# A minibinder against GTP-dependent dephospho-CoA kinase

A tyrosine stood out from a helix near the end of the target chain, with two arginines following it along the same helix. It marked the binding site on GTP-dependent dephospho-CoA kinase from Thermoprotei, an enzyme of coenzyme A synthesis. All structures and outcomes here were computed, and no binding was measured at the bench.

Target sequence: MRTHLKLREELREACRIPLGVAIYREPREAVLLIRELIQAVRPPMLISVGDFVTANLWHSGLRPDIAIVDLRVMRRASERDVRGMLGKGYVVLRCVNPPGTLTQDAITRVKDAVRAAEEGSRALLIVEGEEDLLALPAIAFAPDRSIVVYGLWLGAAVAVICHPYVKRGVKRFMREGFTEA

Starting minibinder, 69 residues: MTEEERERRARDLATLRAAIERYAEVGENRDEFRELLDRLDDLPDEEGPRLALARVGAAFGRFVVRDPE

The two are predicted to dock like this:
């Protein structure tokens, strides 16, 4: 039986702390600001976490090196359909990540996606379950100065520049903020 | 583009620039970086995971783009 890490219930509010620039604007304006940040930082890797964020970046012409999305986008009509990414040379990876958990399978697949991107590929990680907690390993394992973009609860976007200090804080949270199930 | 929209854009871009400068400044300033790392290493076990994210937020997540009230 594989071990699942469950987020400690008392830490759910802590996961809402923005770990980078928080943009409380409608999606089109948020993407324009994220584009400005990317052009200024010139990150070695761009990672998007969430169907909504990924679709909006994609349709603006941005091409994440790693996109982490769930199966719900593949099954439902949405504002943006990330299915088009399958035909654009993305390596497809899959994992299982039940709500409120961070599974070893999911962590391993995020590391695999980072490795593939470091080797010059682009990766689409399709999550069976919920993908939002995978922002944590994405930040933790991305190369220094990479940008990870994820959505906050009320539709705000957060753009994280993966400074070593940020990565270390996230790694500590991953190590200590979950319990084995 | 209206004058108000121009001013908002300028403010937004200034916020992004400040965030970029903060990340660069800490990365270049060995003493500040060491102090930040020490604060993460010294976190109490009972509150360590919560404080780790809170300290990241305080140091790097304080840059917020929002509509004026």
């Amino acid at each position: 039986m594989r071990t699942h890490l469950k987020l400690r219930e008392e830490l759910r509010e802590a996961c809402r702390i923005p770990l980078g620039v928080a943009i409380y604007r409608e999606p089109r304006e948020a993407v324009l600001l994220i584009r400005e940040l990317i052009q200024a930082v010139r990150p070695p890797m761009l990672i998007s976490v969430g169907d909504f964020v990924t679709a909006n970046l994609w349709h603006s012409g941005l091409r994440p090196d790693i996109a982490i999305v769930d199966l719900r986008v593949m099954r439902r009509a949405s504002e943006r359909d990330v299915r088009g990414m399958l035909g654009k040379g993305y390596v497809v990876l899959r994992c299982v990540n039940p709500p409120g958990t961070l599974t070893q399978d999911a962590i391993t697949r995020v590391k695999d996606a980072v490795r593939a991107a470091e080797e010059g590929s682009r990766a689409l990680l399709i999550v069976e379950g919920e993908e939002d907690l995978l922002a944590l390993p994405a930040i933790a394992f991305a190369p220094d100065r990479s940008i990870v973009v994820y959505g906050l609860w009320l539709g705000a976007a957060v753009a994280v520049i993966c400074h070593p200090y940020v990565k270390r804080g996230v790694k500590r949270f991953m190590r200590e903020g979950f319990t084995e199930a | 583009m209206t004058e108000e929209e121009r001013e908002r854009r300028a403010r937004d871009l200034a916020t992004l620039r400040a965030a970029i400068e903060r990340y660069a400044e800490v990365g270049e300033n060995r003493d500040e970086f060491r102090e930040l790392l020490d604060r993460l290493d010294d976190l109490p076990d009972e509150e360590g995971p919560r404080l780790a994210l809170a300290r990241v937020g305080a140091a790097f997540g304080r840059f917020v783009v929002r509509d004026p009230e």

The binder began as two helices and a short strand. Its first helix ran past target R25, E29, L33 and L37, then came alongside the helix bearing that tyrosine, Y165, and the arginines R168 and R172. Its second helix lay against target L11, L19, V166 and F173, while its strand paired with the target backbone at A22 and Y24. Each step made one or more swaps in the reference, the best design up to that point. Swaps always refer to binder positions.

## The binder's helices and strand

In step 1, V26I+L40I+P49I was predicted to bind far worse than the starting design. The variant could not be placed reliably on the target, so only the old contacts offered clues. In the binder's first helix, V26 had rested on target H163, and L40 had lain against target Y165, R168 and G169, with a backbone hydrogen bond to R172. Binder P49, in the second helix, had fitted against target L11, F173, E176 and G177. All the swaps were nonpolar, which suggested a problem of shape, though no single one could be blamed.

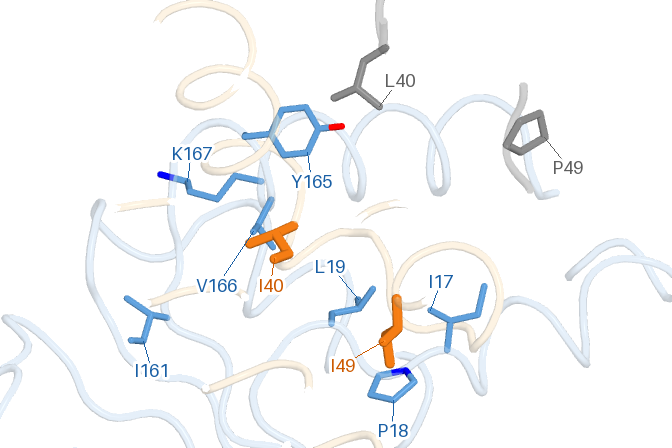
P49I and L40I overlaid on the reference pose near target L19, Y165 and V166, with old side chains in gray, new ones in orange and target residues in blue. Throughout, dashed lines are the polar contacts of just the one model drawn; the text goes by what most predictions agree on, which may be fewer bonds.

Step 2, A19G+I20Q+V64F, ranked much lower and gave no trustworthy complex. Binder I20 had covered target L37 and V41, a greasy patch poorly suited to a glutamine amide. Binder A19 had only grazed target V21, but glycine tends to loosen a helix. On the strand, V64 had leaned on target Y24, where phenylalanine would need more room. Any of these could have contributed.

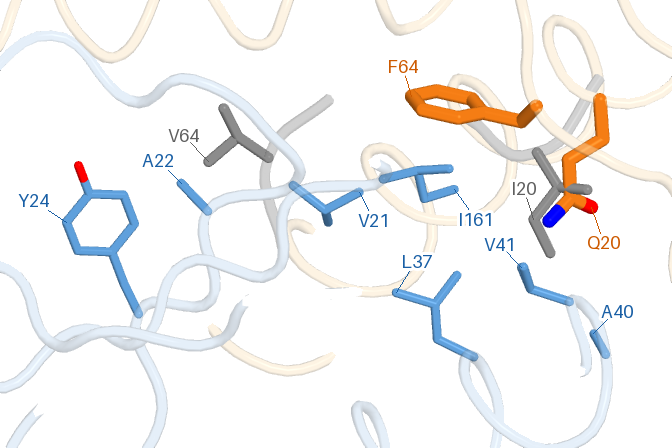
I20Q and V64F superposed on the reference pose, with target Y24, L37 and V41.

With A19V+E21R+R39E in step 3, the modelled interface deteriorated sharply, and again no dependable pose emerged. Binder A19 had little contact with target V21, and neither E21 nor R39 had touched the target consistently. The contacts did not explain this loss, although a branched valine and two charge reversals might have unsettled the binder's own helix. The starting design remained the reference.

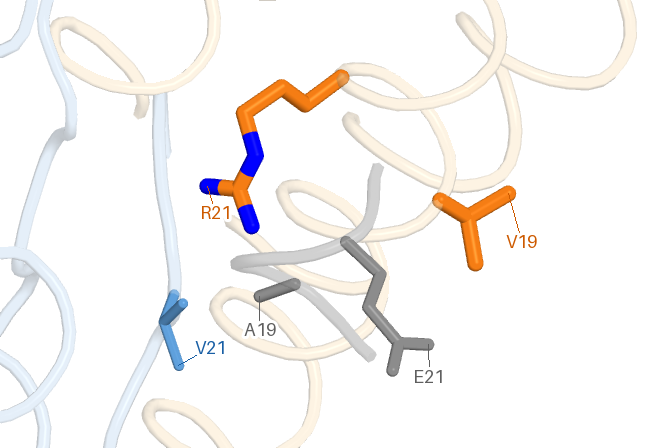
A19V and E21R set onto the reference pose beside target V21.

## Around target R25 and Y165

Step 4 introduced R8K+L36D+G48R, and the design was predicted to bind far better. Binder K8 behaved like the arginine before it, forming a salt bridge with target E29 while lying against the similarly charged R25. At position 36 in the first helix, leucine had rested on target Y165, whereas aspartate hydrogen-bonded to it, as a carboxylate can with a tyrosine hydroxyl. Binder R48 put a positive charge near target R172, which glycine had hardly reached, and this offered no obvious benefit.

The neighbouring contacts shifted too. Binder D38 took over from D41 as the salt-bridge partner of target R168, and binder L37 gained contact with G169. Binder L40 left target Y165 and traded its backbone hydrogen bond to R172 for packing against that residue. The gain could not be assigned to one swap from this step, and all three went into the new reference.

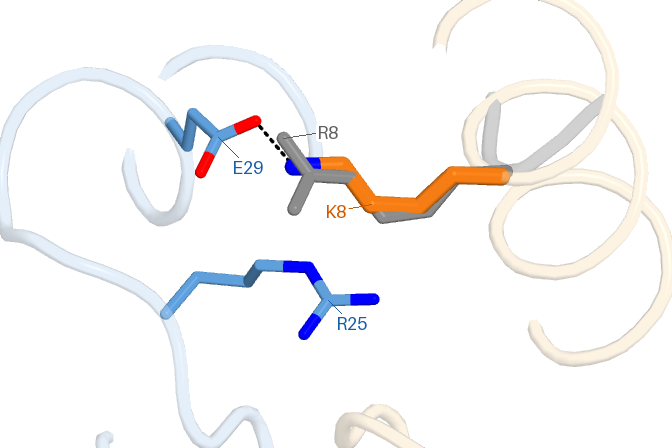
R8K next to target R25 and E29.

Step 5 reversed one of them with D36L, and the modelled interaction got weaker. The hydrogen bond to target Y165 disappeared, the leucine found no lasting contact in its place, and binder A59 also lost touch with the tyrosine. Because this swap came alone, it supported a real contribution from D36, probably through that hydrogen bond. The aspartate stayed.

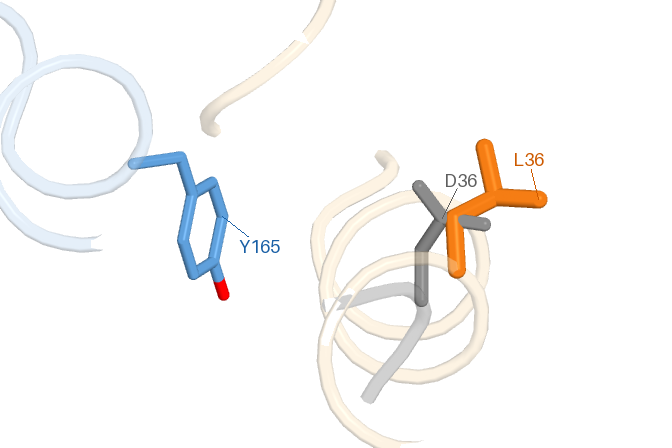
D36L beside target Y165.

## The nonpolar surface and the interface edges

P49S+F60M+V65A, in step 6, was predicted to be very harmful, leaving no credible bound arrangement. Binder P49 had sat against target L11 and F173, and F60 against target H163, Y165 and V166. Binder V65 had touched target I23 and R25 while its backbone paired with A22 and Y24. Serine was more polar, methionine lacked the flat ring, and alanine was smaller and a poorer strand former. Thinner packing was a plausible cause, but its location was unresolved.

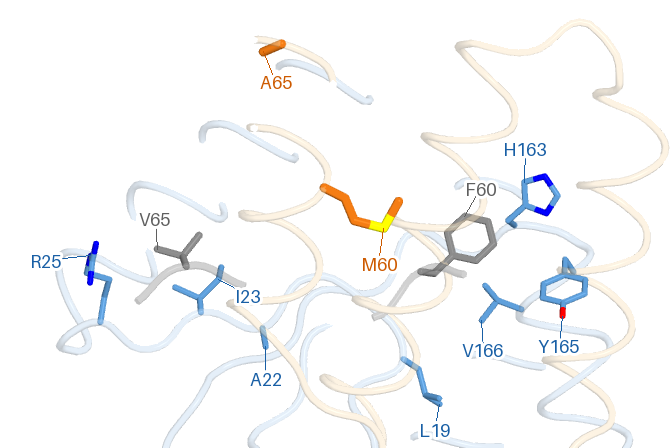
V65A and F60M mapped onto the reference pose, with target I23, R25, H163, Y165 and V166.

The design from step 7, V26S+D36L+G61Y, ranked far lower and had no well-defined position on the target. It repeated the removal of the aspartate that bonded to target Y165, and replaced the valine on target H163 with a small polar residue. It also put a large ring at binder G61, in the loop before the strand, which had only skimmed target P18, L19 and G20. The loss exceeded that of D36L alone, so the other swaps probably added to it.

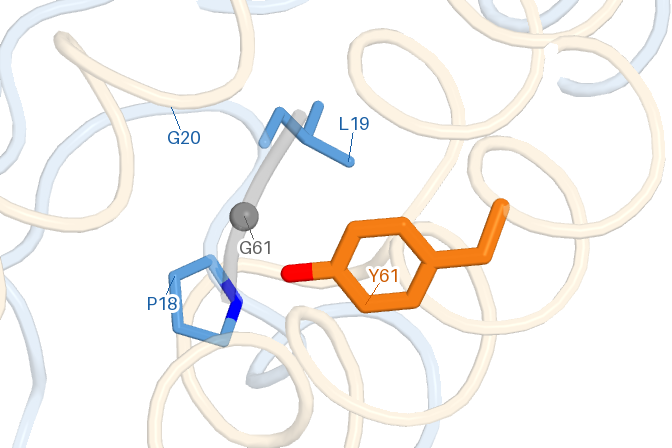
G61Y overlaid on the reference pose near target P18, L19 and G20.

In step 8, K8R was predicted to be harmless, with no clear gain either. Arginine made the same salt bridge to target E29 and had the same proximity to target R25. Either long, positive side chain seemed to serve, making R8K an unlikely source of the gain in step 4. The reference kept K8.

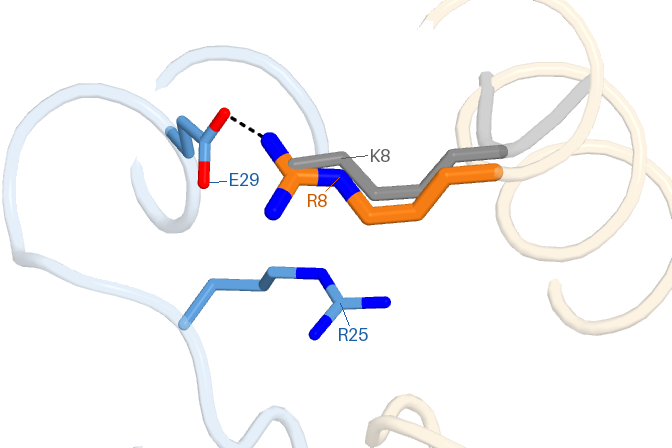
K8R with target R25 and E29.

Step 9 combined D36E+L37A+E46L and was predicted to bind worse. Glutamate preserved the hydrogen bond to target Y165. Binder L37, however, had spanned target Y165, R168 and G169 and made a backbone hydrogen bond to R172, while alanine only brushed R172. The salt bridge from binder D38 to target R168 also went, as did the contact of binder L53 with target A14.

In the second helix, the new L46 settled against target R8, E10 and L11. Binder D45 and R48 formed salt bridges with target R8 and E176, respectively, and binder R50 reached L11. These additions did not rescue the design. The missing bulk at position 37 was a reasonable suspect, though it was not tested alone.

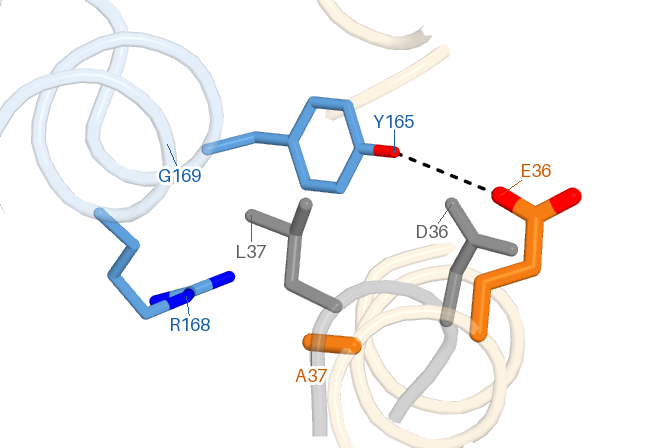
L37A and D36E facing target Y165, R168 and G169.

G61Y by itself, in step 10, was predicted to be severely harmful, and no convincing complex formed. Glycine had made only glancing contact with target P18, L19 and G20, so there was little direct interaction to lose. The loop may have needed backbone angles that glycine adopts easily, or there may have been no room for a ring. This swap alone could have accounted for step 7.

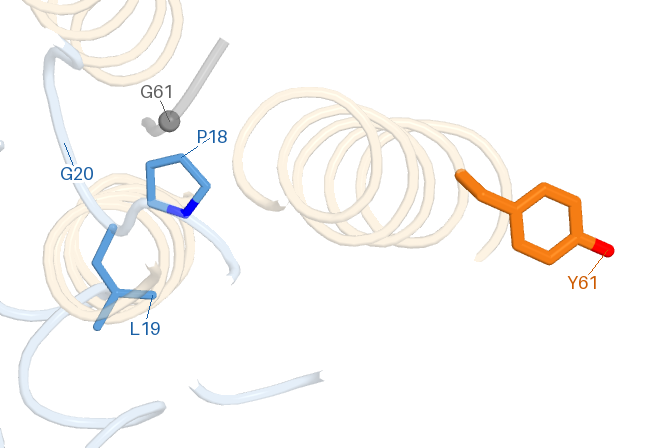
G61Y superposed on the reference pose alongside the target loop of P18, L19 and G20.

## Along the target's Y165 helix and at the strand pairing

The modelled interface deteriorated with F33E+D36L+R48K in step 11. Binder E33 still lay against target Y165, but without the aromatic face of phenylalanine. This time L36 did touch the tyrosine, though it could not supply the hydrogen bond, and binder A59 again lost contact. K48 remained near target R172, as the arginine had. The result resembled D36L alone, so the other two swaps could not be judged separately.

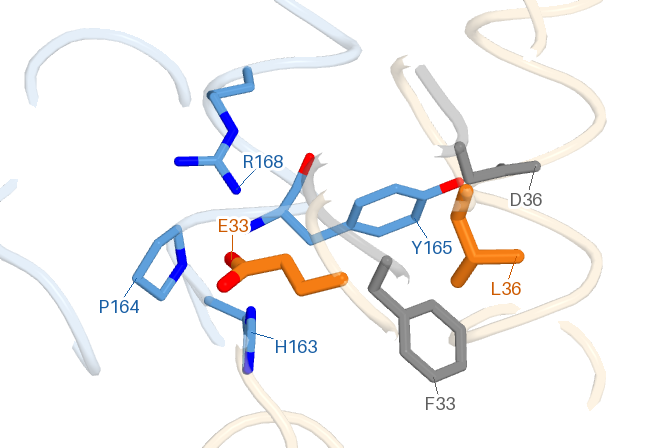
F33E and D36L near target H163, P164, Y165 and R168.

Step 12, K8N+D36Q+E46D, ranked far below the reference, with its placement left uncertain. Asparagine removed the positive charge that had paired with target E29. Glutamine could in principle hydrogen-bond to target Y165, but it was longer than aspartate and neutral. Binder E46 had scarcely met target R8. The two lost charges were plausible causes, neither of them isolated.

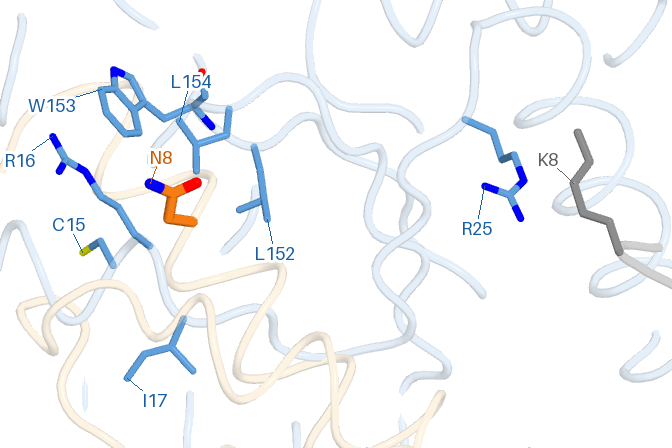
K8N set onto the reference pose, with target residues including R16, I17, R25 and W153.

After A52E in step 13, the modelled interaction got much weaker. Binder A52 had tucked against target R172 from the second helix. Glutamate still touched that arginine but made no salt bridge with it, and came close to the negative target E176. Although binder R48 gained a salt bridge to E176, D36 lost its hydrogen bond to target Y165, L37 left target G169, and L40 left target R172. A larger, charged side chain apparently disturbed the fit along the whole helix.

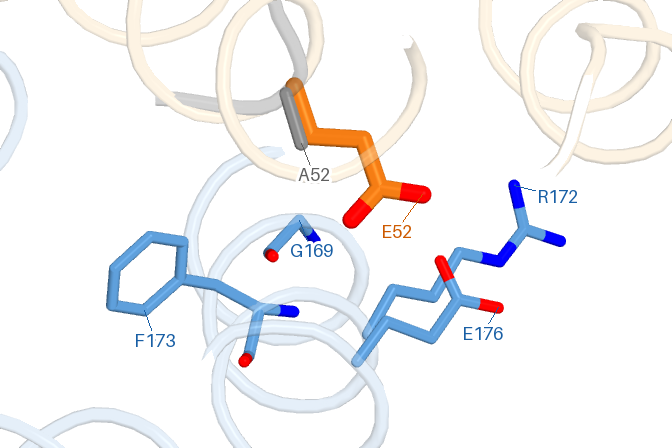
A52E among target G169, R172, F173 and E176.

Step 14 made K8R+D36L+V65P, which was predicted to bind far worse and yielded no reliable pose. Alone, K8R had been neutral and D36L less damaging than this, which pointed toward the proline. Binder V65 had formed backbone hydrogen bonds with target A22 and Y24. Proline lacks the amide hydrogen needed for such pairing, so it probably disrupted the strand.

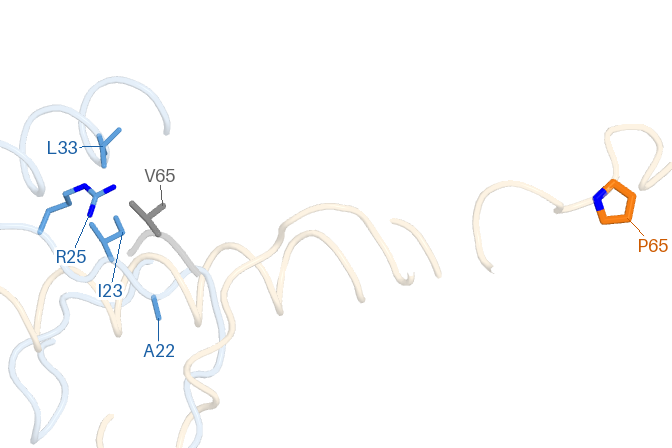
V65P mapped onto the reference pose next to target A22, I23, R25 and L33.

## Facing target R8 and R168

E46K, in step 15, left the ranking essentially unchanged. Lysine, like glutamate, made only marginal contact with target R8. The tolerance of a charge reversal suggested that this position contributed little, and E46 was retained.

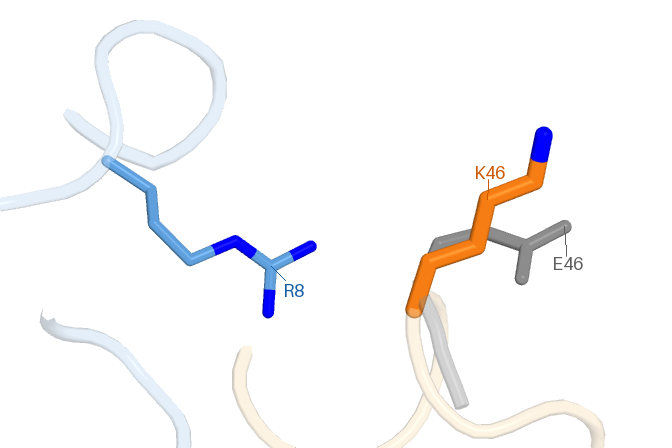
E46K near target R8.

In step 16, R34S+L37F+R55M was predicted to bind about as well as the reference. Binder R34 had lain against target R168, and serine hydrogen-bonded to it instead. F37 reproduced the leucine's contacts with target Y165, R168, G169 and R172, consistent with room for a large nonpolar residue. Position 55 stayed at the fringe of target Y165. Elsewhere, binder L53 lost target L19 and binder F63 lost target V21. Gains and losses may have cancelled, and none of the swaps was kept.

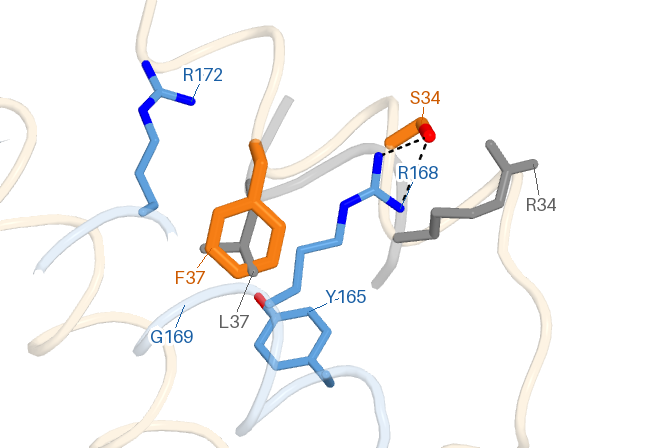
L37F and R34S against target Y165, R168, G169 and R172.

Step 17 tried R34E alone, and the modelled interface improved. Where the binder's arginine had pressed one positive charge against another at target R168, glutamate formed a salt bridge, joining the one from binder D38. Complementary charge was the likely reason, an advantage that the neutral serine of step 16 could not offer. The swap was carried forward.

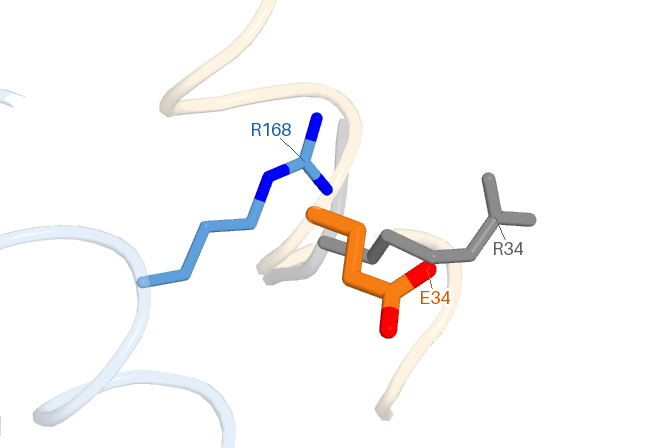
R34E facing target R168.

## What this target wants

The best design overall came from step 17 and carried R8K+R34E+L36D+G48R. It ranked far above the start, and its interface was predicted with confidence.

Final sequence: MTEEEREKRARDLATLRAAIERYAEVGENRDEFEEDLDRLDDLPDEERPRLALARVGAAFGRFVVRDPE

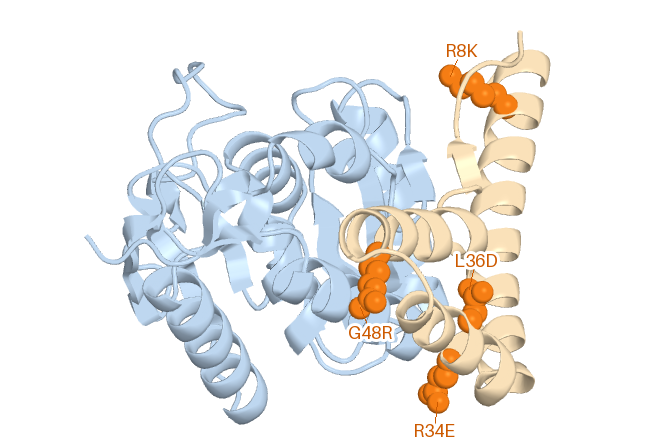
The whole final complex, with the target in pale blue, the binder in pale orange and side chains that differ from the start as orange spheres.

The predictions favored acidic residues facing the target's Y165 helix from the binder's first helix. Single swaps supported aspartate at 36 for a hydrogen bond to target Y165, and glutamate at 34 for a salt bridge to R168. Binder D38 and D41 also paired with target R168 and R172, respectively. At the other end of the site, lysine or arginine at binder position 8 suited target E29, while binder D12 and D67 paired with R25. The value of R48 was never isolated.

The favored designs also kept broad nonpolar coverage: binder I20 on target L37 and V41, leucine or phenylalanine at 37 beside Y165, P49 and L53 against F173, and F60 against H163, Y165 and V166. Binder V65 held the strand pairing. The evidence for these positions came from contacts and combined swaps, so it was less direct.

The predictions argued most clearly against glutamate at binder position 52, tyrosine at 61 and leucine in place of D36, and probably against proline at 65. They favored keeping A52 and G61 small, and placing acids where they could reach a partner without crowding the interface.